# Shaping a minibinder against a pyrin domain protein

The target is a pyrin domain-containing protein from Catarrhini, the Old World monkeys and apes. The sequence used here may represent a single domain of it.

Target sequence: MTSPQLEWTLQTLLEQLNEDELKSFKSLLRALPLEDVLQQTRWSEVEEADGKKLAEILIHTSSENWIRSATVTVLEEMNLTELCKMAKAEMLVRPPP

The starting design is a 63-residue minibinder: SPLFALIAALAREARRVSRKKGKREARRIRILLRLAMRLARNGNEEAAMRAIRKLERILRSSQ

Here is the predicted structure of the unmutated complex.
């Protein structure tokens, strides 16, 4: 999956979150070990971001592998079971052998 | 694997510590463990270690 495809997938997932859920996603994301550029220079943008903007910020500040792992982890913690299943199907690369 | 063994050991310690924590901090511990394991399974050892080090700091501060 290329970075533009990952950004689109991430945007699609995040846009399914209501306002309170997006706030919760951001709060949990803050608790993770963020890349320095995100934590130090772009976190203020995250606080005001909608799903589209948040996807852009993450893609430009963090590795794809980190984004995929963090997104699934946060959605699991939020108990968003169907969205988490969708994220696993769309973002995790390895099918079972 | 030494990485997975480390994560397993931290999971055991975290379970003990989480019983003493409030809901917010227990959640933080839980997501760090899950993230570390997922990153390790995906071969991102460096990012897994960053999550592990953050978790260790949290666990140490609760003693």
């Amino acid at each position: 999956m290329t970075s533009p495809q990952l950004e689109w997938t991430l945007q699609t997932l995040l846009e399914q979150l209501n306002e309170d859920e997006l706030k919760s996603f951001k709060s949990l994301l803050r608790a993770l070990p963020l890349e320095d550029v995100l934590q130090q220079t772009r976190w203020s943008e995250v606080e005001e971001a909608d799903g589209k903007k948040l996807a852009e910020i993450l893609i430009h500040t963090s590795s794809e592998n980190w984004i995929r792992s963090a997104t699934v982890t946060v959605l699991e913690e939020m108990n968003l079971t169907e969205l988490c299943k969708m994220a696993k199907a769309e973002m995790l690369v390895r099918p079972p052998p | 694997s030494p990485l997975f063994a480390l994560i397993a050991a931290l999971a055991r310690e975290a379970r003990r510590v989480s019983r003493k924590k409030g809901k917010r901090e227990a959640r933080r511990i839980r997501i760090l463990l899950r993230l570390a394991m997922r990153l390790a399974r995906n071969g991102n050892e460096e990012a897994a270690m960053r999550a592990i080090r953050k978790l260790e700091r949290i666990l140490r501060s609760s003693q």

The site on the target combines nonpolar residues, including Leu28, Leu32, Pro33 and Trp66, with polar Asn65, Ser69 and Thr73 and acidic Glu35, Glu76 and Glu77. The binder faces it with its second and third helices.

All structures and binding effects here are predicted by computation, with no experimental measurements. Each design is compared with the reference, the best design up to that point, and mutations are always in the binder.

## Helix 2 and its neighbours on helix 3

The first design has leucine in place of Ile31, threonine in place of Leu39 and serine in place of Arg50. The predicted loss is large. In the reference, Ile31 rests against target Leu28, Leu32 and Glu77, Leu39 meets target Trp66 and Ser69, and Arg50 pairs with target Glu35. The mutant cannot be placed reliably on the target, and no single mutation can be blamed.

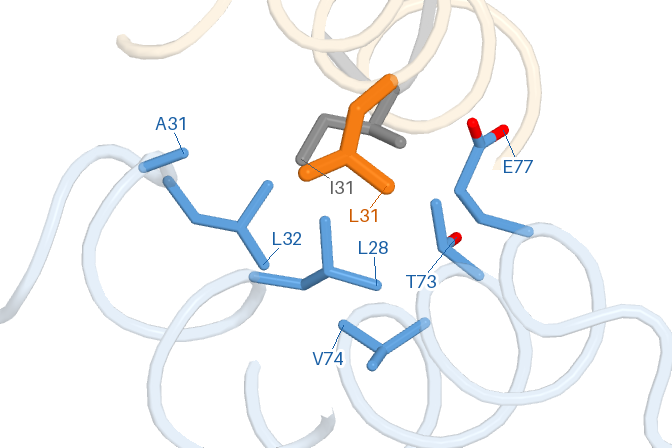
Leucine in place of Ile31 near target Leu28, Leu32 and Glu77, with the old side chain gray, the new one orange and target residues blue. In every panel, a dashed line is a polar contact in that particular model; the text counts only contacts that most of the models share.

Glutamine in place of Arg27 gives a predicted gain. Both side chains lie against target Leu28 and Glu77, but a hydrogen bond to Glu77 replaces the salt bridge. Binder Arg30 and Arg34 already pair with that glutamate, so a neutral partner may relieve crowding of positive charge. Gln27 is carried forward.

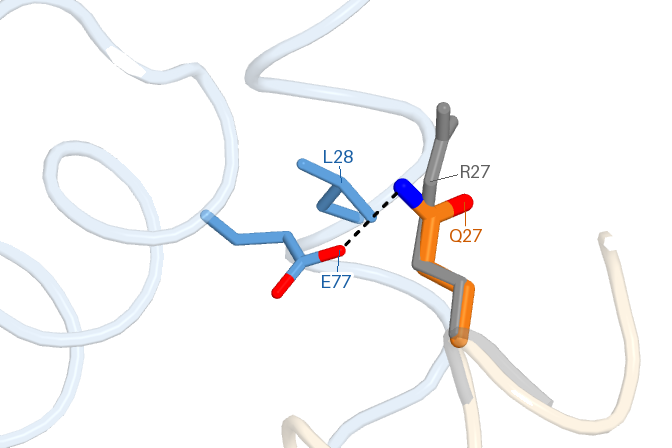
Glutamine in place of Arg27, beside target Leu28 and Glu77.

Lysine in place of Arg28, methionine in place of Leu39 and proline in place of Lys54 together bring a large predicted loss. Lys28 touches target Ala31 and Met39 adds contact with target Asn65, but Pro54 gives up lysine's hydrogen bonds to the target backbone at Ala31 and Leu32. Binder Asn42 and Asn44 also lose their hydrogen bonds to the target. Proline may distort helix 3, although its effect is not isolated.

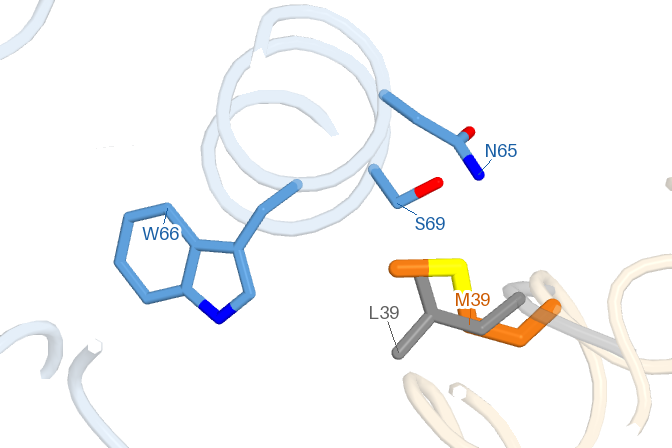
Methionine in place of Leu39, with target Asn65, Trp66 and Ser69.

With threonine in place of Arg28, isoleucine in place of Arg30 and tyrosine in place of Lys54, the design suffers a large predicted loss. No dependable bound structure emerges. Isoleucine cannot reproduce the salt bridge from binder Arg30 to target Glu77, and tyrosine may miss the target backbone that Lys54 reaches. Either could contribute.

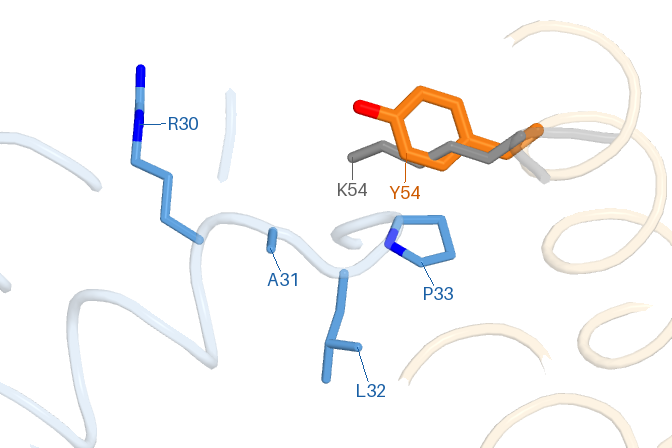
Tyrosine in place of Lys54, near target Ala31, Leu32 and Pro33.

Next come alanine in place of Gln27, histidine in place of Arg34 and asparagine in place of Arg50. A large predicted loss follows, and the binder's position becomes uncertain. The old side chains supply a hydrogen bond and a salt bridge to target Glu77 and a salt bridge to target Glu35, so both acidic anchors are probably weakened at once.

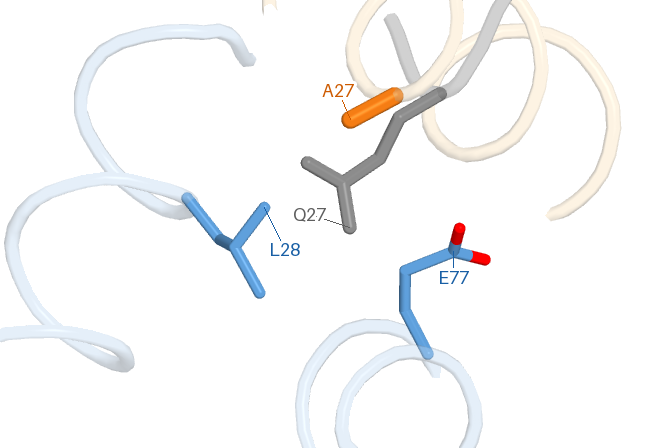
Alanine in place of Gln27, beside target Leu28 and Glu77.

Valine in place of Ile31 produces a predicted loss. Shorter by one carbon, valine keeps contact with target Leu32, Thr73 and Val74 and picks up Glu77, but no longer reaches target Leu28. This suggests that reach matters where helix 2 covers the nonpolar patch.

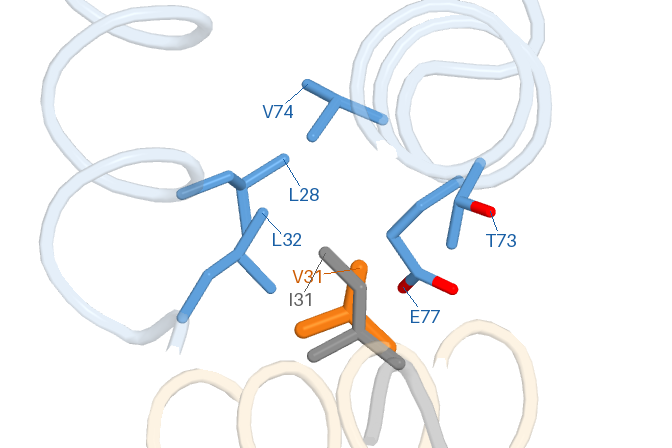
Valine in place of Ile31, among target Leu28, Leu32, Thr73 and Val74.

## Around the target's glutamates

Histidine in place of Ala47, on helix 3, yields a predicted gain. Alanine only grazes target Trp66, whereas histidine rests against it and forms a hydrogen bond to target Glu35. A ring with polar nitrogens seems well suited to a spot between an aromatic residue and an acid. His47 joins Gln27 in the reference.

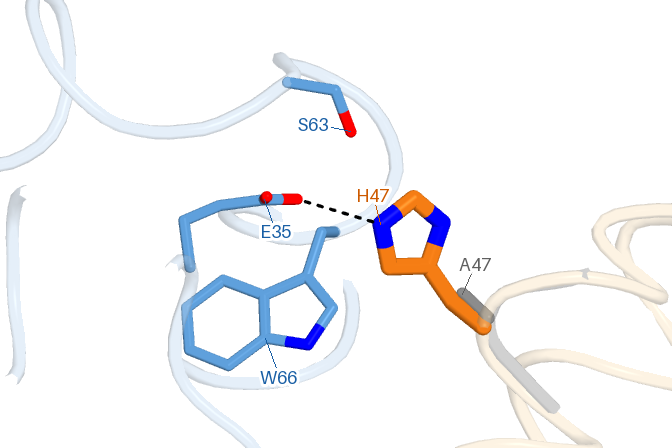
Histidine in place of Ala47, with target Glu35, Ser63 and Trp66.

On helix 2, leucine in place of Arg38 causes a large predicted loss. Leucine still touches target Ser69 and Val72 and adds target Leu92, but it cannot keep the hydrogen bond to target Thr73 or the salt bridge to target Glu76. Binder Leu39 also parts from target Trp66. Any of these changes may matter in this sequence context.

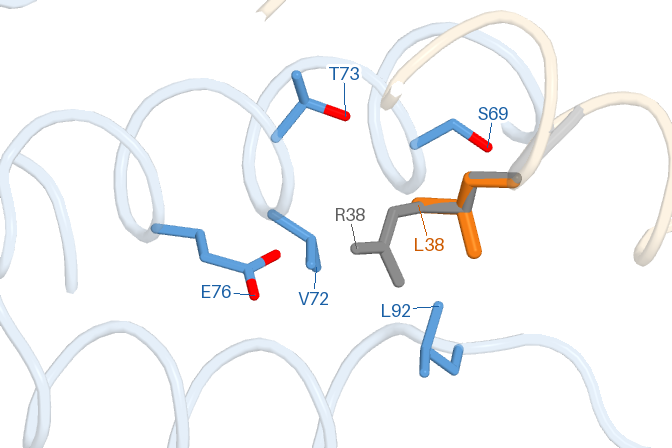
Leucine in place of Arg38, near target Ser69, Val72, Thr73, Glu76 and Leu92.

Arginine in place of Gln27 restores the starting residue, at a large predicted loss. Glutamine's hydrogen bond to target Glu77 is removed, and no trustworthy complex is obtained. The direction agrees with the earlier preference for glutamine. The contacts do not explain the size, since the starting design docks with arginine here.

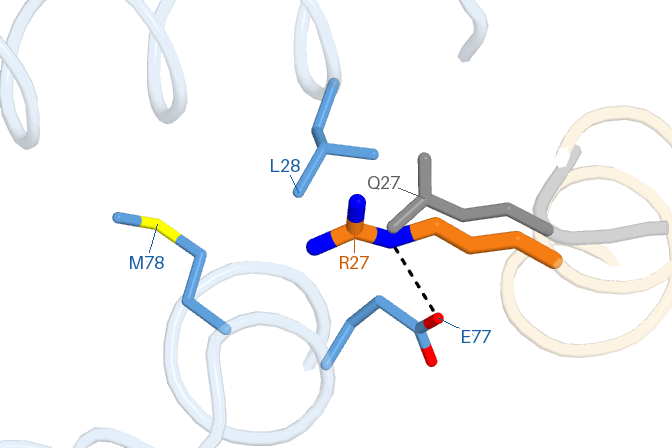
Arginine in place of Gln27, with target Leu28, Glu77 and Met78.

A design combining leucine in place of Arg38, aspartate in place of Asn44 and alanine in place of Arg50 shows little predicted change. The salt bridges to target Glu76 and Glu35 disappear, as do the hydrogen bonds to target Thr73 and Asn65. Meanwhile Ala50 meets target Pro33, and binder Arg34 settles against target Thr73 and Glu76. Such repacking may offset the cost that Leu38 carries alone. The reference is unchanged.

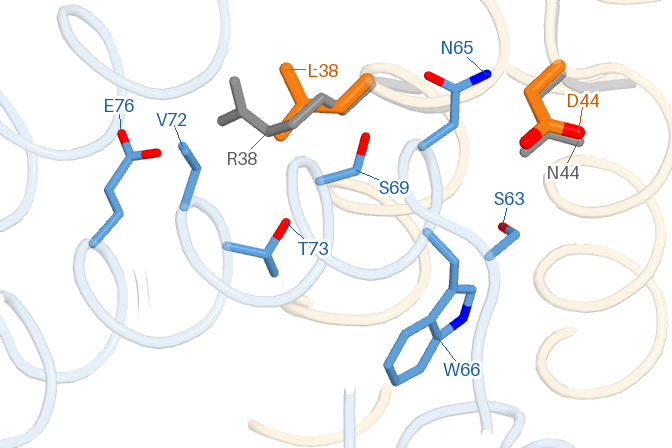
Leucine in place of Arg38 and aspartate in place of Asn44, with target Asn65, Ser69, Val72 and Glu76.

## The target's leucine patch and its surroundings

Methionine in place of Ile31, aspartate in place of Asn44 and glutamine in place of Lys54 deliver a predicted gain. Met31 keeps the contacts with target Leu28, Leu32 and Glu77 and extends to Thr73. Asp44, in the binder's loop, gives up a hydrogen bond to target Asn65, while Gln54 stays on target Pro33 without lysine's backbone hydrogen bonds. Flexible methionine may fit the patch better, but the credit belongs to the set. All three mutations enter the reference.

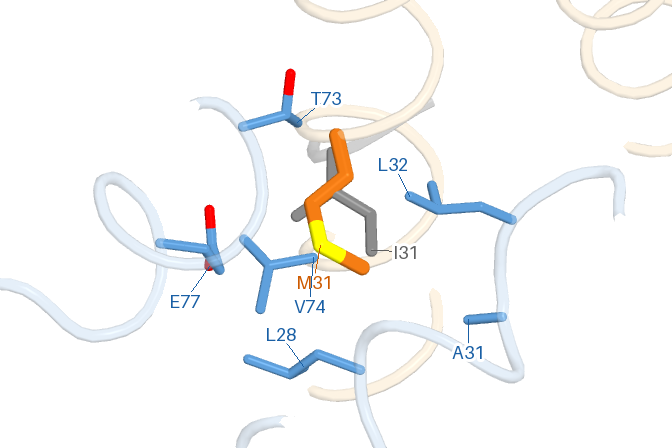
Methionine in place of Ile31, among target Leu28, Leu32, Thr73 and Glu77.

On this reference, leucine in place of Arg38 leaves predicted binding about level. It again keeps contact with target Ser69 and Val72 and loses the polar links to Thr73 and Glu76. Here it also removes a positive charge near target Lys88, which may compensate. Both designs that tolerate Leu38 contain Asp44, a hint that a mutation's cost depends on the rest of the sequence. Arg38 stays.

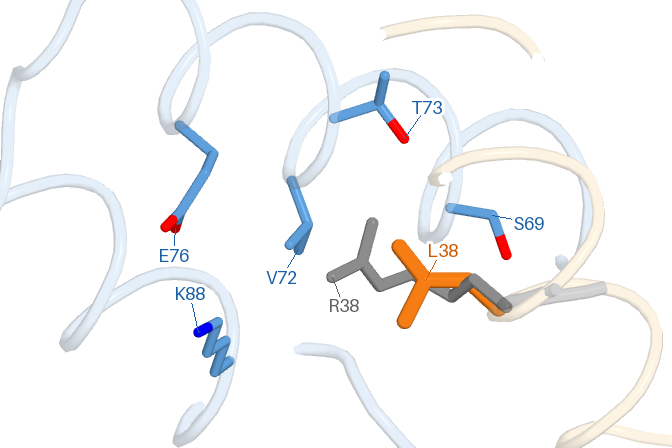
Leucine in place of Arg38, with target Ser69, Val72, Thr73, Glu76 and Lys88.

Alanine in place of Arg50 is predicted to be roughly neutral and is not adopted. Arginine forms a salt bridge with target Glu35 and a hydrogen bond to the backbone of target Leu34, while alanine merely brushes target Pro33. Those bonds appear dispensable, perhaps because binder His47 also engages Glu35.

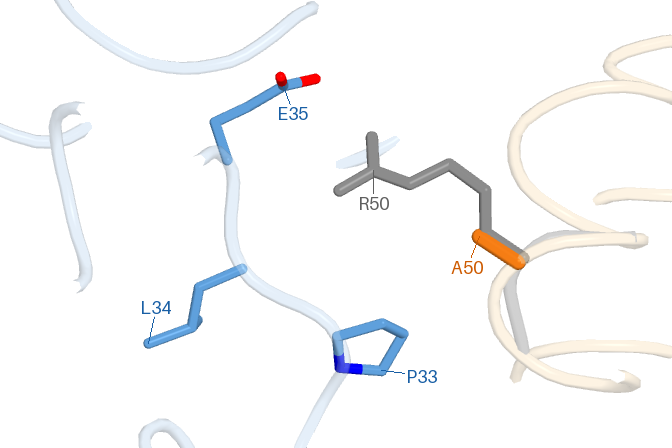
Alanine in place of Arg50, beside target Pro33, Leu34 and Glu35.

Alanine in place of Arg28, serine in place of Met31 and asparagine in place of Gln54 lead to a large predicted loss. The binding geometry is left unresolved. All three mutations shorten side chains that cover nonpolar target residues: Ala31, the Leu28 and Leu32 pair, and Pro33, respectively. Small, polar serine is plausibly a poor match for the leucines, but it does not act alone.

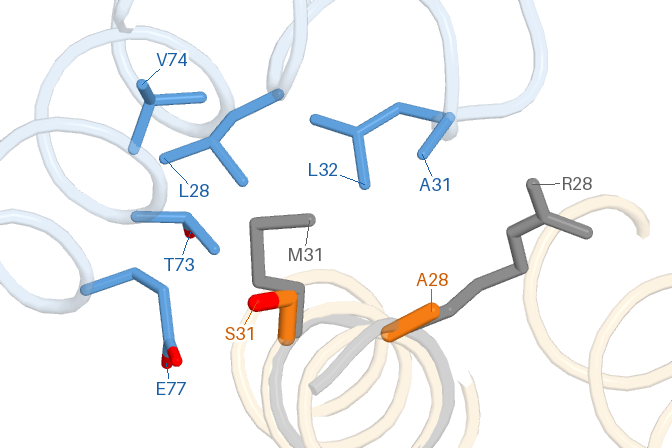
Serine in place of Met31 and alanine in place of Arg28, overlaid on the earlier design's pose near target Leu28, Ala31 and Leu32.

Arginine in place of Glu45 makes no appreciable difference to predicted binding. Neither residue at this helix 3 position holds a lasting contact with the target, which probably explains why reversing the charge is tolerated. The reference keeps Glu45.

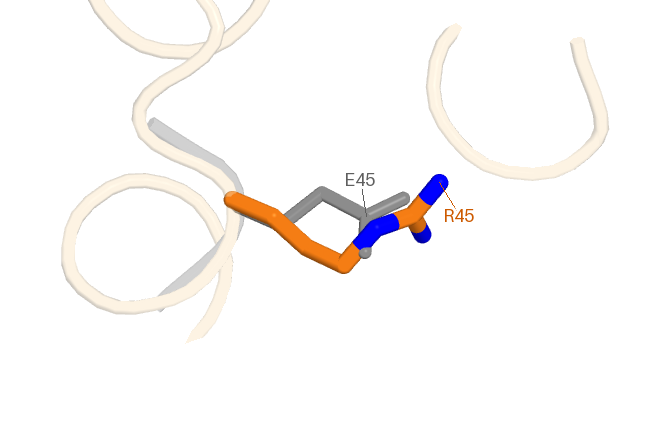
Arginine in place of Glu45, with no target residue near enough to draw.

## Along the target from Ser27 to Pro33

The next design carries leucine in place of Gln27, valine in place of Arg50 and leucine in place of Ala51. The result is a large predicted loss. Leu27 preserves packing but cannot hydrogen bond to target Glu77, and Val50 loses touch with the target. Leu51 presses on target Pro33, while binder Leu35 leaves that proline and His47 loses its bond to target Glu35. Since alanine is tolerated at position 50, the missing hydrogen bonds or added bulk at position 51 are likelier causes than the removal of arginine.

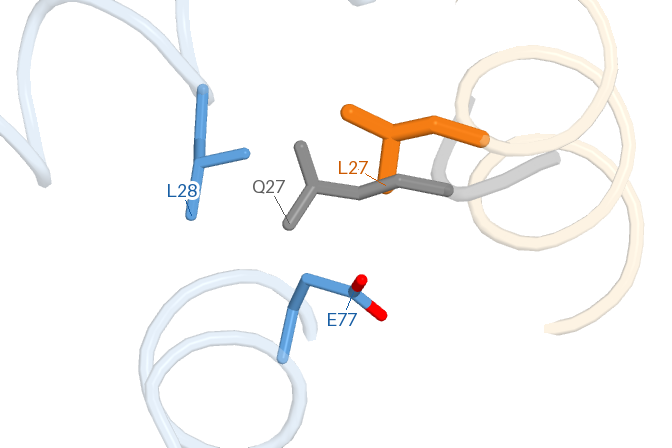
Leucine in place of Gln27, beside target Leu28 and Glu77.

With phenylalanine in place of Leu35, predicted binding holds about steady. The ring keeps this helix 2 position against target Leu32, Pro33, Ser69 and Ala70 and adds Trp66 and Thr73. However, binder Leu39 loses its own contact with Trp66, so the larger residue may mostly redistribute packing. Leu35 is retained.

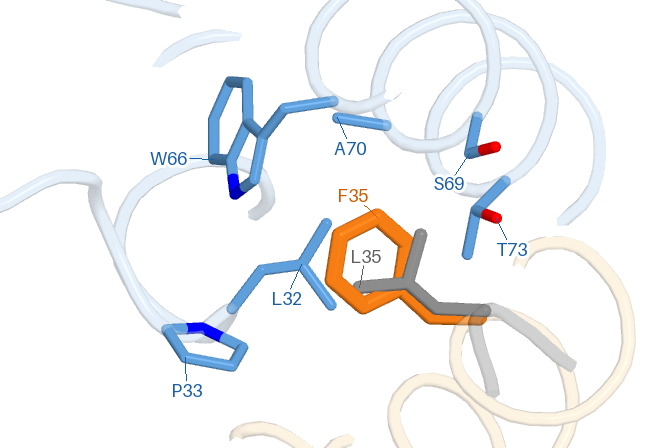
Phenylalanine in place of Leu35, among target Leu32, Pro33, Trp66 and Thr73.

Lysine in place of Arg24 brings neither a clear predicted gain nor a loss, and is not kept. The mutation preserves the charge at a helix 2 position where neither side chain consistently reaches the target.

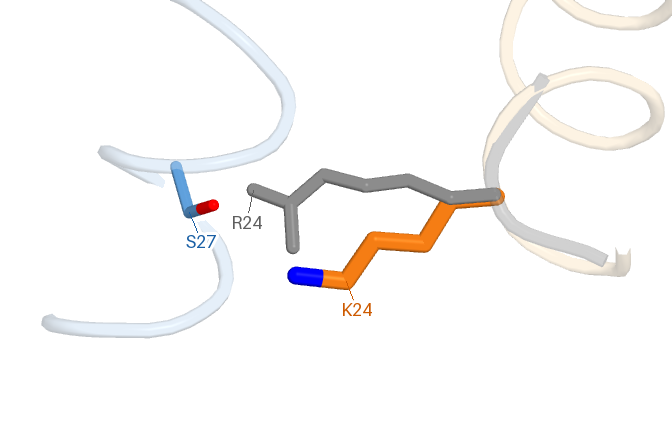
Lysine in place of Arg24, with target Ser27.

Asparagine in place of Gln54 incurs a large predicted loss. The amide is the same, but the side chain is one carbon shorter and only skims target Pro33, on which glutamine rests. Lysine also reaches that proline, so length probably matters. This mutation may likewise explain some of the loss in the earlier design containing Asn54.

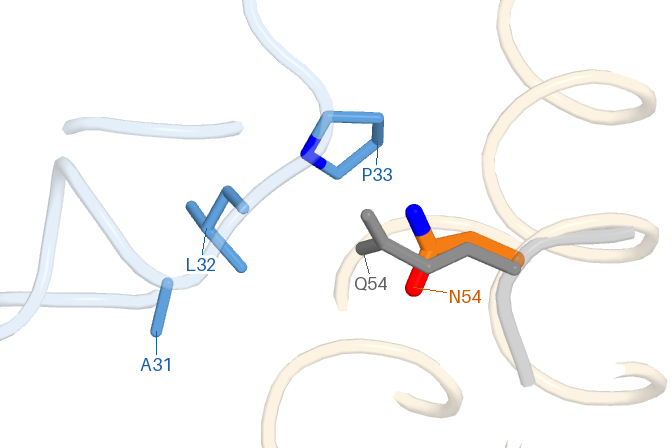
Asparagine in place of Gln54, near target Ala31, Leu32 and Pro33.

## The whole interface

The best design has glutamine in place of Arg27, methionine in place of Ile31, aspartate in place of Asn44, histidine in place of Ala47 and glutamine in place of Lys54. It shows a large predicted gain over the start, with a confidently modelled interface.

Final sequence: SPLFALIAALAREARRVSRKKGKREAQRIRMLLRLAMRLARNGDEEHAMRAIRQLERILRSSQ

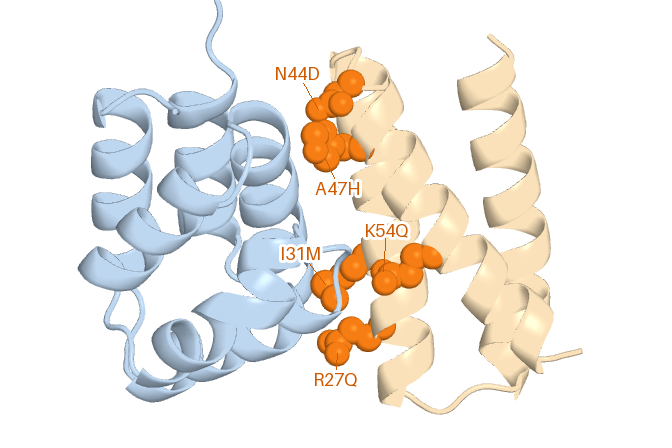
The final complex, with the target pale blue, the binder pale orange and side chains that differ from the start as orange spheres.

The predictions favor a nonpolar strip on binder helix 2: a long side chain such as Met31 over target Leu28 and Leu32, leucine or phenylalanine at position 35, and Leu39 against target Trp66. Beside it, they favor neutral Gln27 at target Glu77, accompanied by binder Arg30 and Arg34, whose individual contributions are untested. On helix 3, they favor His47 between target Glu35 and Trp66, and a residue at position 54 long enough to reach target Pro33.

Binder positions 24, 45 and 50 tolerate the single mutations tried, while replacing Arg38 with leucine is neutral in some contexts and costly in another. The predictions disfavor arginine at position 27 and shortened side chains at positions 31 and 54, and most designs that alter several contacting residues at once fare poorly.